# Mutating a minibinder against a Microviridae nonstructural protein

The target is a nonstructural protein from Microviridae sp., or possibly one domain of it.

Target sequence: MRYKVFSIRDRATAVYGQPFYSATVGAAVRMFSDEINRKDENSNLYKHPEDFDLYMFGTFDDNTGEFECGPPAQVGVGKDLKV

Starting binder: GLNERFERVRRRLERFARSRNPITRARAQLLISAINANLRPRSVEQLERDLRNDEADAEFFFRRVPRSVRGLRRLARRVLRLARERLREARRRQ

Backbone model:
């Protein structure tokens, strides 16, 4: 399967978080949106959604062990996903 | 043949992969990755799983498409059509 590779970037620090995988882009965006909107006073995503954006870097193929990655591409904006 | 058709579509996608628009780059990059995988030997099961996910990604990215990227939408549909042909070819040889 070809996984997609993502990270959540904090605009305030200009730092990308730990990379993670999803089978589809839509699932990753949904997860990010859910975390933005989940009430949790220990979550910076919940408290400061305007500081966080979701980026995709490319793919990882579990058949070959190969990454196909390029420059980060923004696929979700925390400010826009807050309800 | 099928490989040559995949390669032709990949060449047309390359300018979109260099777009200043990050969503356009993401769309093009995923389609190129799908083509590259279809140019390698794959099992029927791998082709089936990847095609299902590639169809979901295309639906996610192309459900509502600005006029400026209609060409990319047509290329996406062509990639999926070629991937279905690749899967049918693989099933015949199983």
């Amino acid at each position: 399967m070809r996984y997609k590779v993502f990270s959540i970037r904090d605009r305030a620090t200009a730092v990308y978080g730990q990379p993670f995988y999803s089978a589809t882009v839509g699932a990753a965006v949904r997860m990010f949106s859910d975390e933005i909107n989940r009430k949790d006073e220990n979550s910076n995503l919940y408290k400061h959604p305007e500081d966080f954006d979701l980026y995709m870097f490319g793919t990882f193929d579990d058949n070959t062990g190969e990454f196909e990655c390029g420059p980060p591409a923004q696929v979700g904006v925390g400010k826009d996903l807050k309800v | 043949g099928l490989n040559e058709r995949f390669e032709r579509v990949r060449r047309r996608l390359e300018r979109f992969a260099r777009s200043r628009n990050p969503i356009t780059r993401a769309r093009a990059q995923l389609l190129i990755s799908a083509i590259n995988a279809n140019l390698r030997p794959r099992s029927v099961e791998q082709l089936e799983r990847d095609l299902r996910n590639d169809e979901a990604d295309a639906e996610f990215f192309f459900r509502r498409v600005p006029r400026s990227v209609r060409g990319l939408r047509r290329l996406a549909r062509r990639v999926l059509r070629l991937a279905r042909e690749r899967l049918r070819e693989a099933r015949r040889r199983q």

All structures and effects here are computed rather than measured, with each effect drawn from comparing predicted interfaces.

## Q29F and D50Y

With Q29F and D50Y, the starting binder is predicted to bind much more weakly. F29 settles against target M56, T59 and E68, where glutamine contributed little. Y50 hydrogen-bonds to target D61 but gives up aspartate's salt bridge and backbone hydrogen bond with target R2, which may outweigh the added packing.

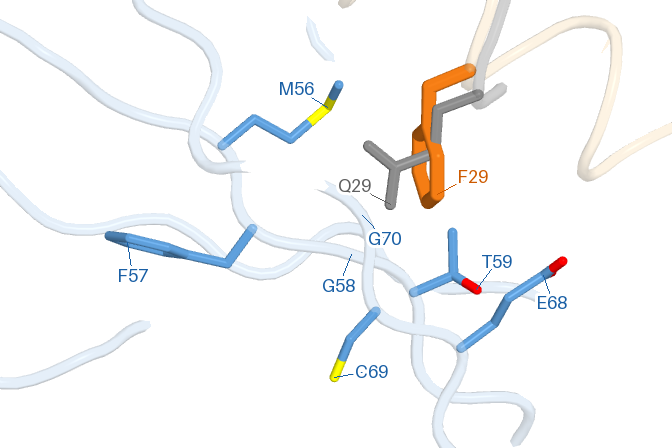
Q29F near target M56, T59 and E68, with the old side chain gray, the new one orange and target residues blue. Throughout, dashed lines are the polar contacts of just the one model drawn; some don't hold up in repeat predictions, and the text doesn't count them.

## A26M and F61I

A26M with F61I is predicted to be harmless but no improvement, so the starting design remains the current lead. M26 rests on target M56 and A73, which alanine only grazed, and I61 keeps the contact with target V25. Binder D50 loses its salt bridge to target R2, so gains and losses may cancel.

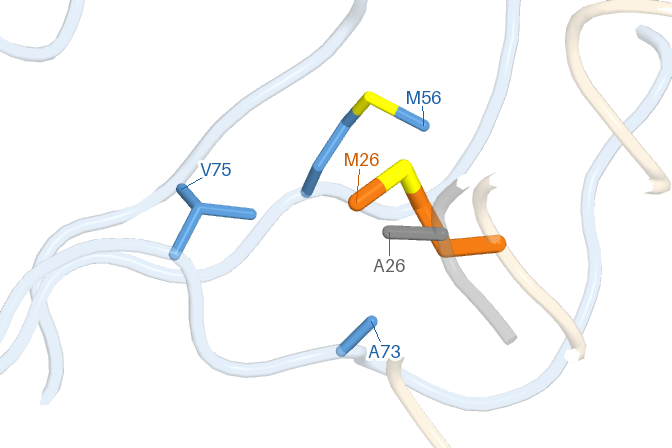
A26M beside target M56, A73 and V75.

## I23Q and V65Y

The variant carrying I23Q and V65Y is expected to be a stronger binder. Q23, in helix 2, makes a hydrogen bond to the backbone of target Q74 that isoleucine's side chain cannot. Loop residue Y65 brushes target Q74 and V75, where valine had no lasting contact. Either could help, and both carry forward in the new lead.

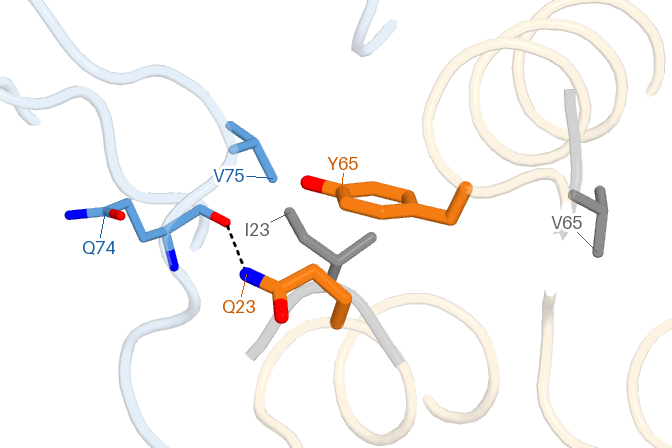
I23Q and V65Y beside target Q74 and V75.

## S33D, D50E, N53F and F60W

The calculation disfavors S33D, D50E, N53F and F60W together. Binder S33 hydrogen-bonds to target R2, T59 and E68, whereas D33 keeps only the T59 bond and puts a negative charge near E68. E50 likewise approaches target D61. The new aromatics retain their predecessors' contacts, making charge repulsion the likelier cause.

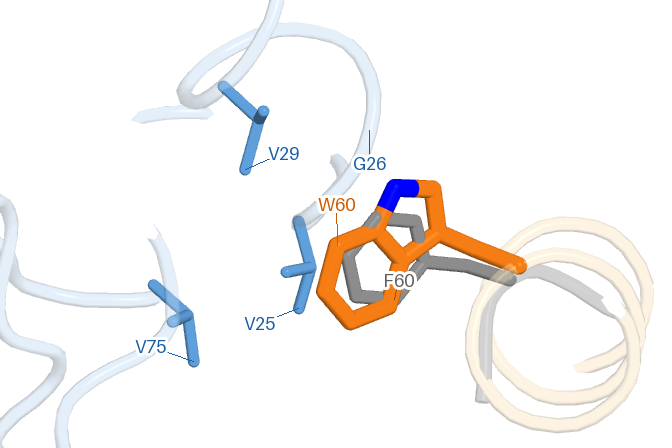
F60W beside target V25, G26, V29 and V75.

## L30D and D50K

L30D plus D50K makes binding far less likely, by the model. The variant cannot be placed reliably, so only the old contacts offer clues. L30 lies against target K4 and M56, where a charged replacement may be costly to bury. Lysine at position 50 reverses the charge that paired with target R2.

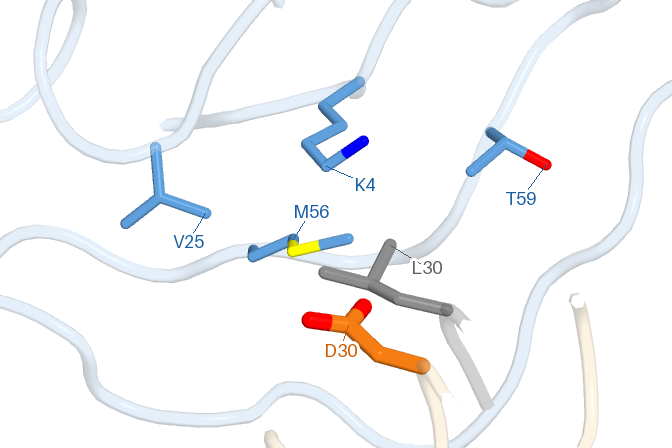
L30D with target K4, V25, M56 and T59.

## R40Y and D57M

A much weaker binder is expected from R40Y and D57M, and no dependable binding arrangement emerges. In the current lead, R40 rests on target T64, while D57 pairs with target K4 and hydrogen-bonds to the backbone of target V25. Methionine is ill suited to either polar role, a plausible source of the loss.

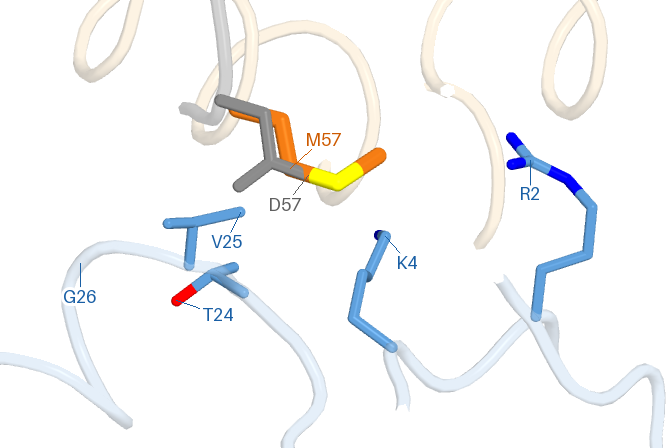
D57M, overlaid on the current lead's pose, near target K4, T24 and V25.

## A34I, Q46E, D50E and D54Y

Combining A34I, Q46E, D50E and D54Y is strongly disfavored by the calculation. Both aspartates form salt bridges with target R2 in the current lead. Afterward, E50 keeps only a bond to its backbone, and neither Y54 nor I34 holds a contact. E46 still bonds to target N63. Losing both ionic partners of R2 probably matters most.

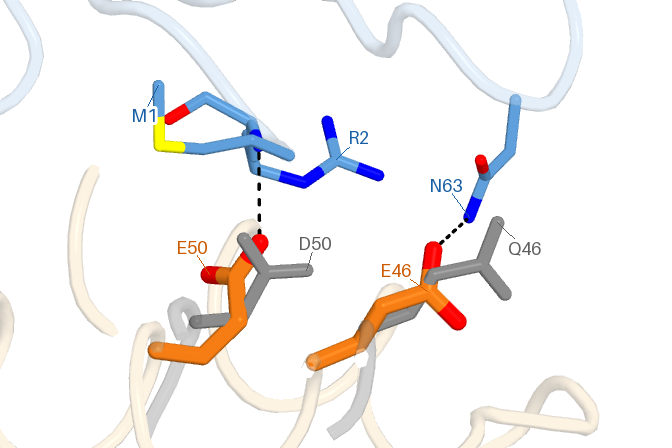
D50E and Q46E near target M1, R2 and N63.

## Q29G, L30Y, R42H and D54R

With Q29G, L30Y, R42H and D54R, the model finds binding much less likely and leaves the binder's placement uncertain. Glycine removes the side chain that bonded to the backbone of target F57, and tyrosine may crowd target K4 and M56. R42H and D54R replace the salt-bridge partners of target D61 and R2, respectively. Any of these could contribute.

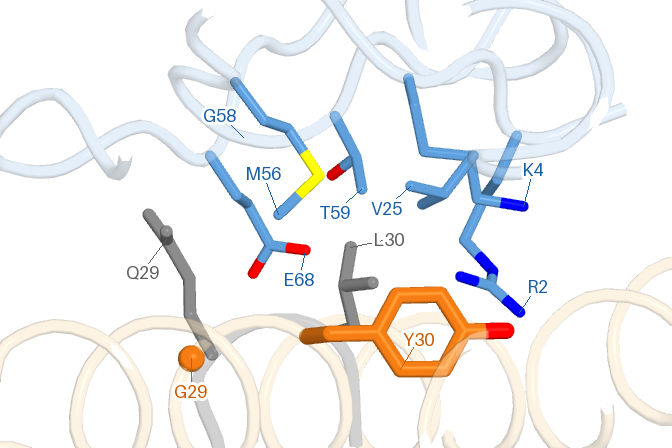
L30Y and Q29G, overlaid on the current lead's pose, near target K4, M56 and T59.

## A34I and R49W

A34I and R49W are predicted to be harmful as a pair. Position 34 still only skims target R2, while W49 extends arginine's contact with target M1 to R2, Y3 and A23. However, binder P22, Q29 and L30 lose contacts with target A73, F57 and M56, suggesting that the added bulk displaces helix 2.

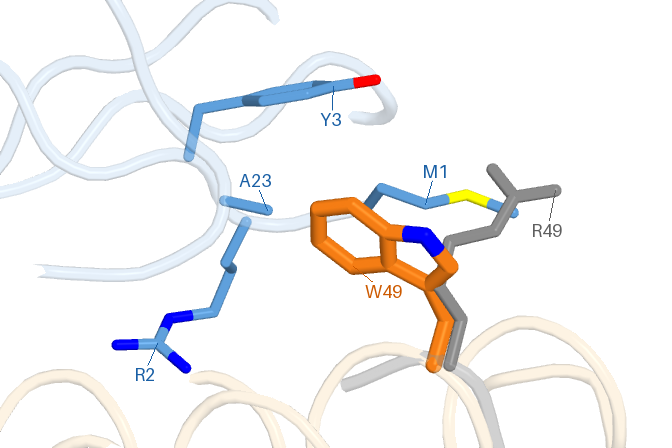
R49W among target M1, R2, Y3 and A23.

## D57R and Y65A

The D57R, Y65A variant is predicted to bind far more weakly, with no trustworthy structure for the complex. Arginine would face target K4 with a like charge where aspartate made a salt bridge. That seems more serious than losing tyrosine's light touch on target Q74 and V75.

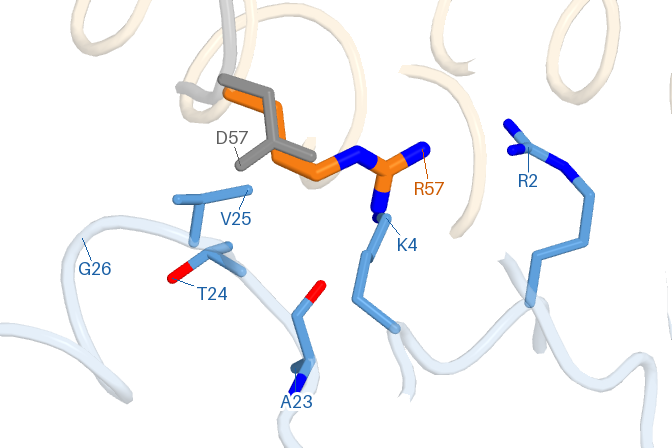
D57R, overlaid on the current lead's pose, near target K4, T24 and V25.

## D57S and Y65Q

D57S with Y65Q is expected to give a much weaker binder. S57 preserves the hydrogen bond to the backbone of target V25 but not the salt bridge to target K4, which binder D54 picks up. Q65 makes no lasting contact, and binder Q23 loses its bond to target Q74. Hydrogen bonding alone may be insufficient at position 57.

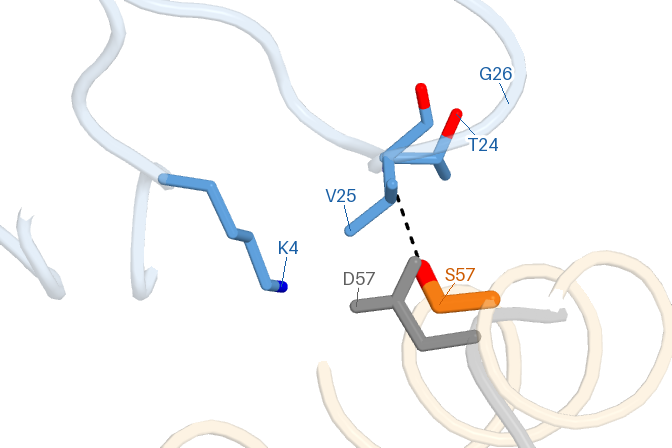
D57S beside target K4, T24, V25 and G26.

## D50N, F60T, F61M and R64L

Weaker binding is predicted for D50N, F60T, F61M and R64L. Neutral N50 scarcely reaches target R2, losing both the salt bridge and the backbone bond. T60 lets go of target V29, though L64 takes up that contact and M61 meets target V75. The rearranged hydrophobic packing apparently fails to compensate.

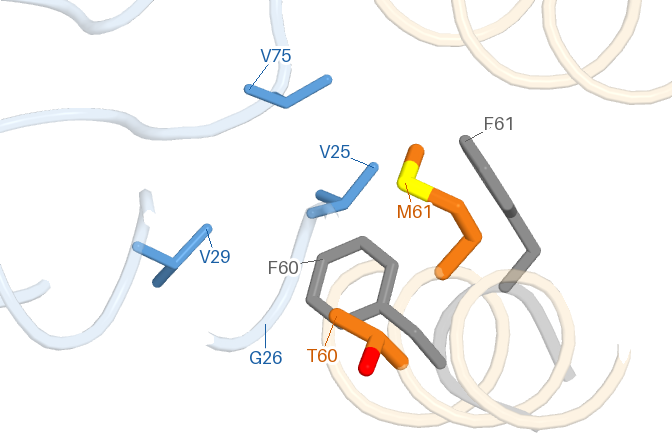
F60T and F61M near target V25, G26, V29 and V75.

## S33L, A37E, A56L and Y65H

The calculation heavily disfavors S33L, A37E, A56L and Y65H. E37 gains a salt bridge to target R2 and L56 leans on target T24, but L33 replaces serine's hydrogen bonds with packing alone. H65 sits free of the target, and binder Q23 and Q29 lose their bonds to its backbone. The lost polar contacts seem to outweigh the gains.

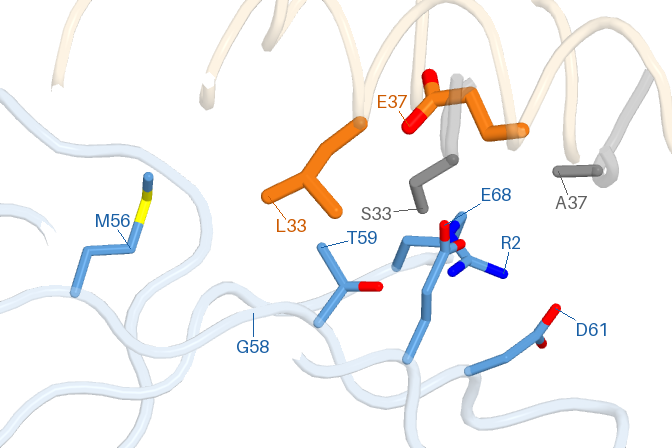
S33L and A37E near target R2, T59, D61 and E68.

## A26V, R27F, Q29R and Q46E

A variant with A26V, R27F, Q29R and Q46E is predicted to bind more tightly. V26 fits against target M56 and A73, which alanine hardly reached. R29 keeps the bond to the backbone of target F57, and its longer chain lies along target E68, C69 and G70.

This packing plausibly explains the gain, though no mutation is isolated. F27 has no persistent target contact, and E46 adds a bond to the backbone of target M1 despite nearing the acidic target D61 and D62. Binder D50 loses its salt bridge to target R2 but keeps its backbone bond. All four mutations join the current lead.

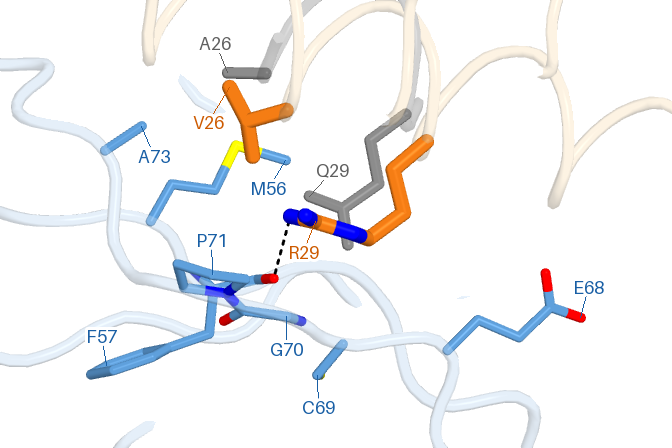
Q29R and A26V near target M56, F57, E68, C69, G70 and A73.

## V26F and N53Y

V26F together with N53Y is predicted to be very harmful. Both rings add contacts, F26 with target F57 and G58, and Y53 with target M1. Meanwhile, binder R29 loses its bond to target F57 and its packing against target E68 and C69. Phenylalanine may be pushing its neighbor aside.

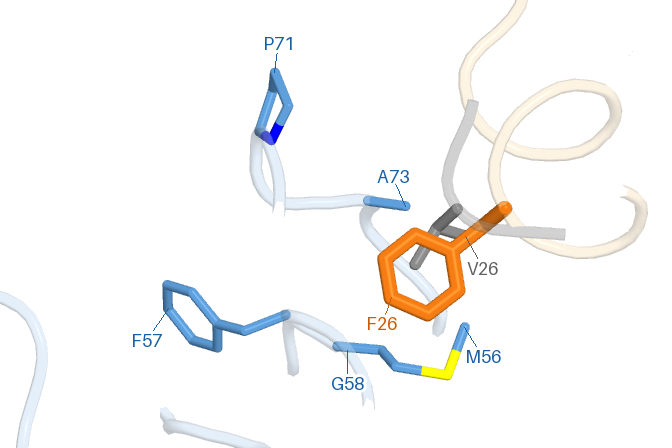
V26F among target M56, F57, G58, P71 and A73.

## V26A and Y65P

With V26A and Y65P, binding is less likely, by the model. Alanine surrenders most of valine's contact with target M56 and A73. In the current lead, Y65 bonds to the backbone of target Q74 and rests on target V75, and proline does neither. Either loss could account for the decline.

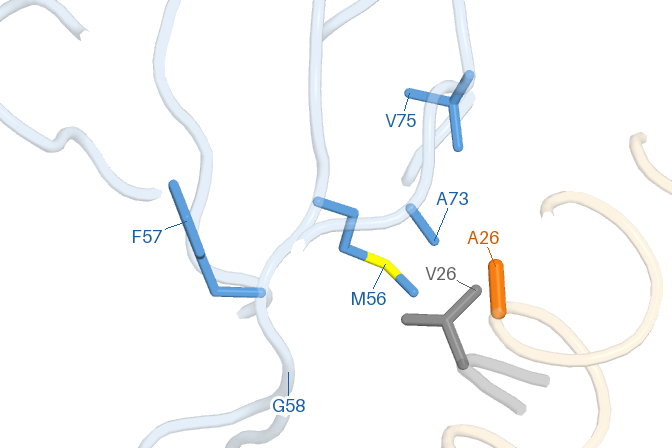
V26A beside target M56, A73 and V75.

## R29I, R49F, N53S and D57F

R29I, R49F, N53S and D57F yield what is expected to be a far weaker binder. I29 loses the bond to target F57, and F57 of the binder trades aspartate's polar links to target K4 and V25 for hydrophobic contact with target V25 and M56. S53 bonds to target K4 and F49 reaches target Y3, apparently without making up the difference.

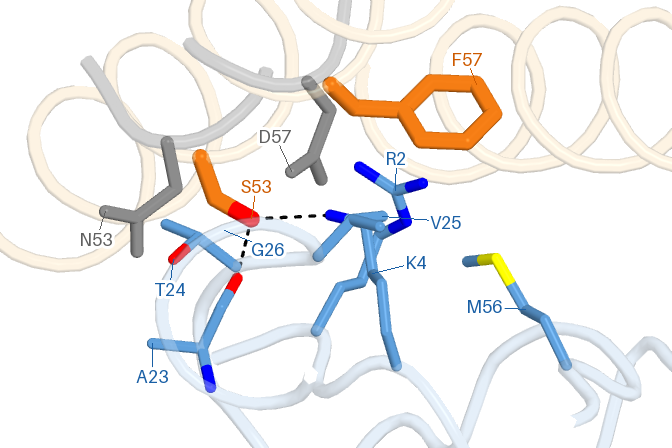
D57F and N53S near target K4, A23, V25 and M56.

## The resulting design

The best design carries I23Q, A26V, R27F, Q29R, Q46E and V65Y, and is predicted to bind much more tightly than the start.

Final binder: GLNERFERVRRRLERFARSRNPQTRVFARLLISAINANLRPRSVEELERDLRNDEADAEFFFRRYPRSVRGLRRLARRVLRLARERLREARRRQ

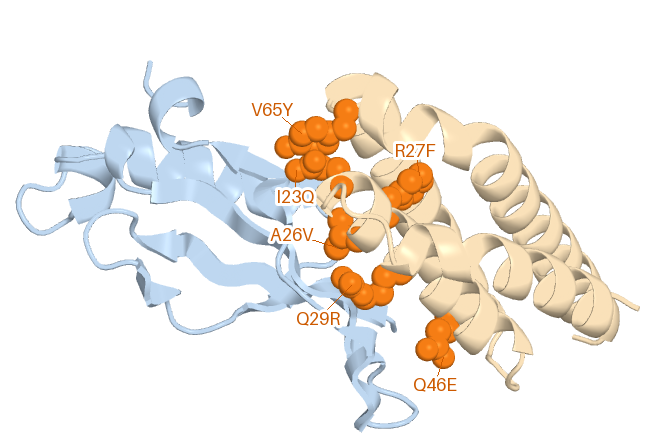
The final complex, with the target pale blue, the binder pale orange and side chains that differ from the start as orange spheres.

## What this target wants from a binder

Because every variant combines mutations, preferences at single positions are inferences. The predictions favor aspartates at binder positions 50, 54 and 57 on helix 3, facing target R2, K4 and nearby backbone. Every variant replacing one fares worse, even with glutamate at 50.

On helix 2, they favor a modest hydrophobic residue at 26, leucine at 30, a small hydrogen-bonding serine at 33, and long polar side chains at 23 and 29 that reach the target backbone. Binder F60, F61 and Y65 cover the hydrophobic patch around target V25, V29 and V75, although isoleucine appears tolerable at 61.

The predictions argue against neutralizing or reversing the aspartates, putting an acid at 33, or placing large rings at 26, 29 or 30. Extra packing tends to be disfavored when it costs hydrogen bonds to the target backbone.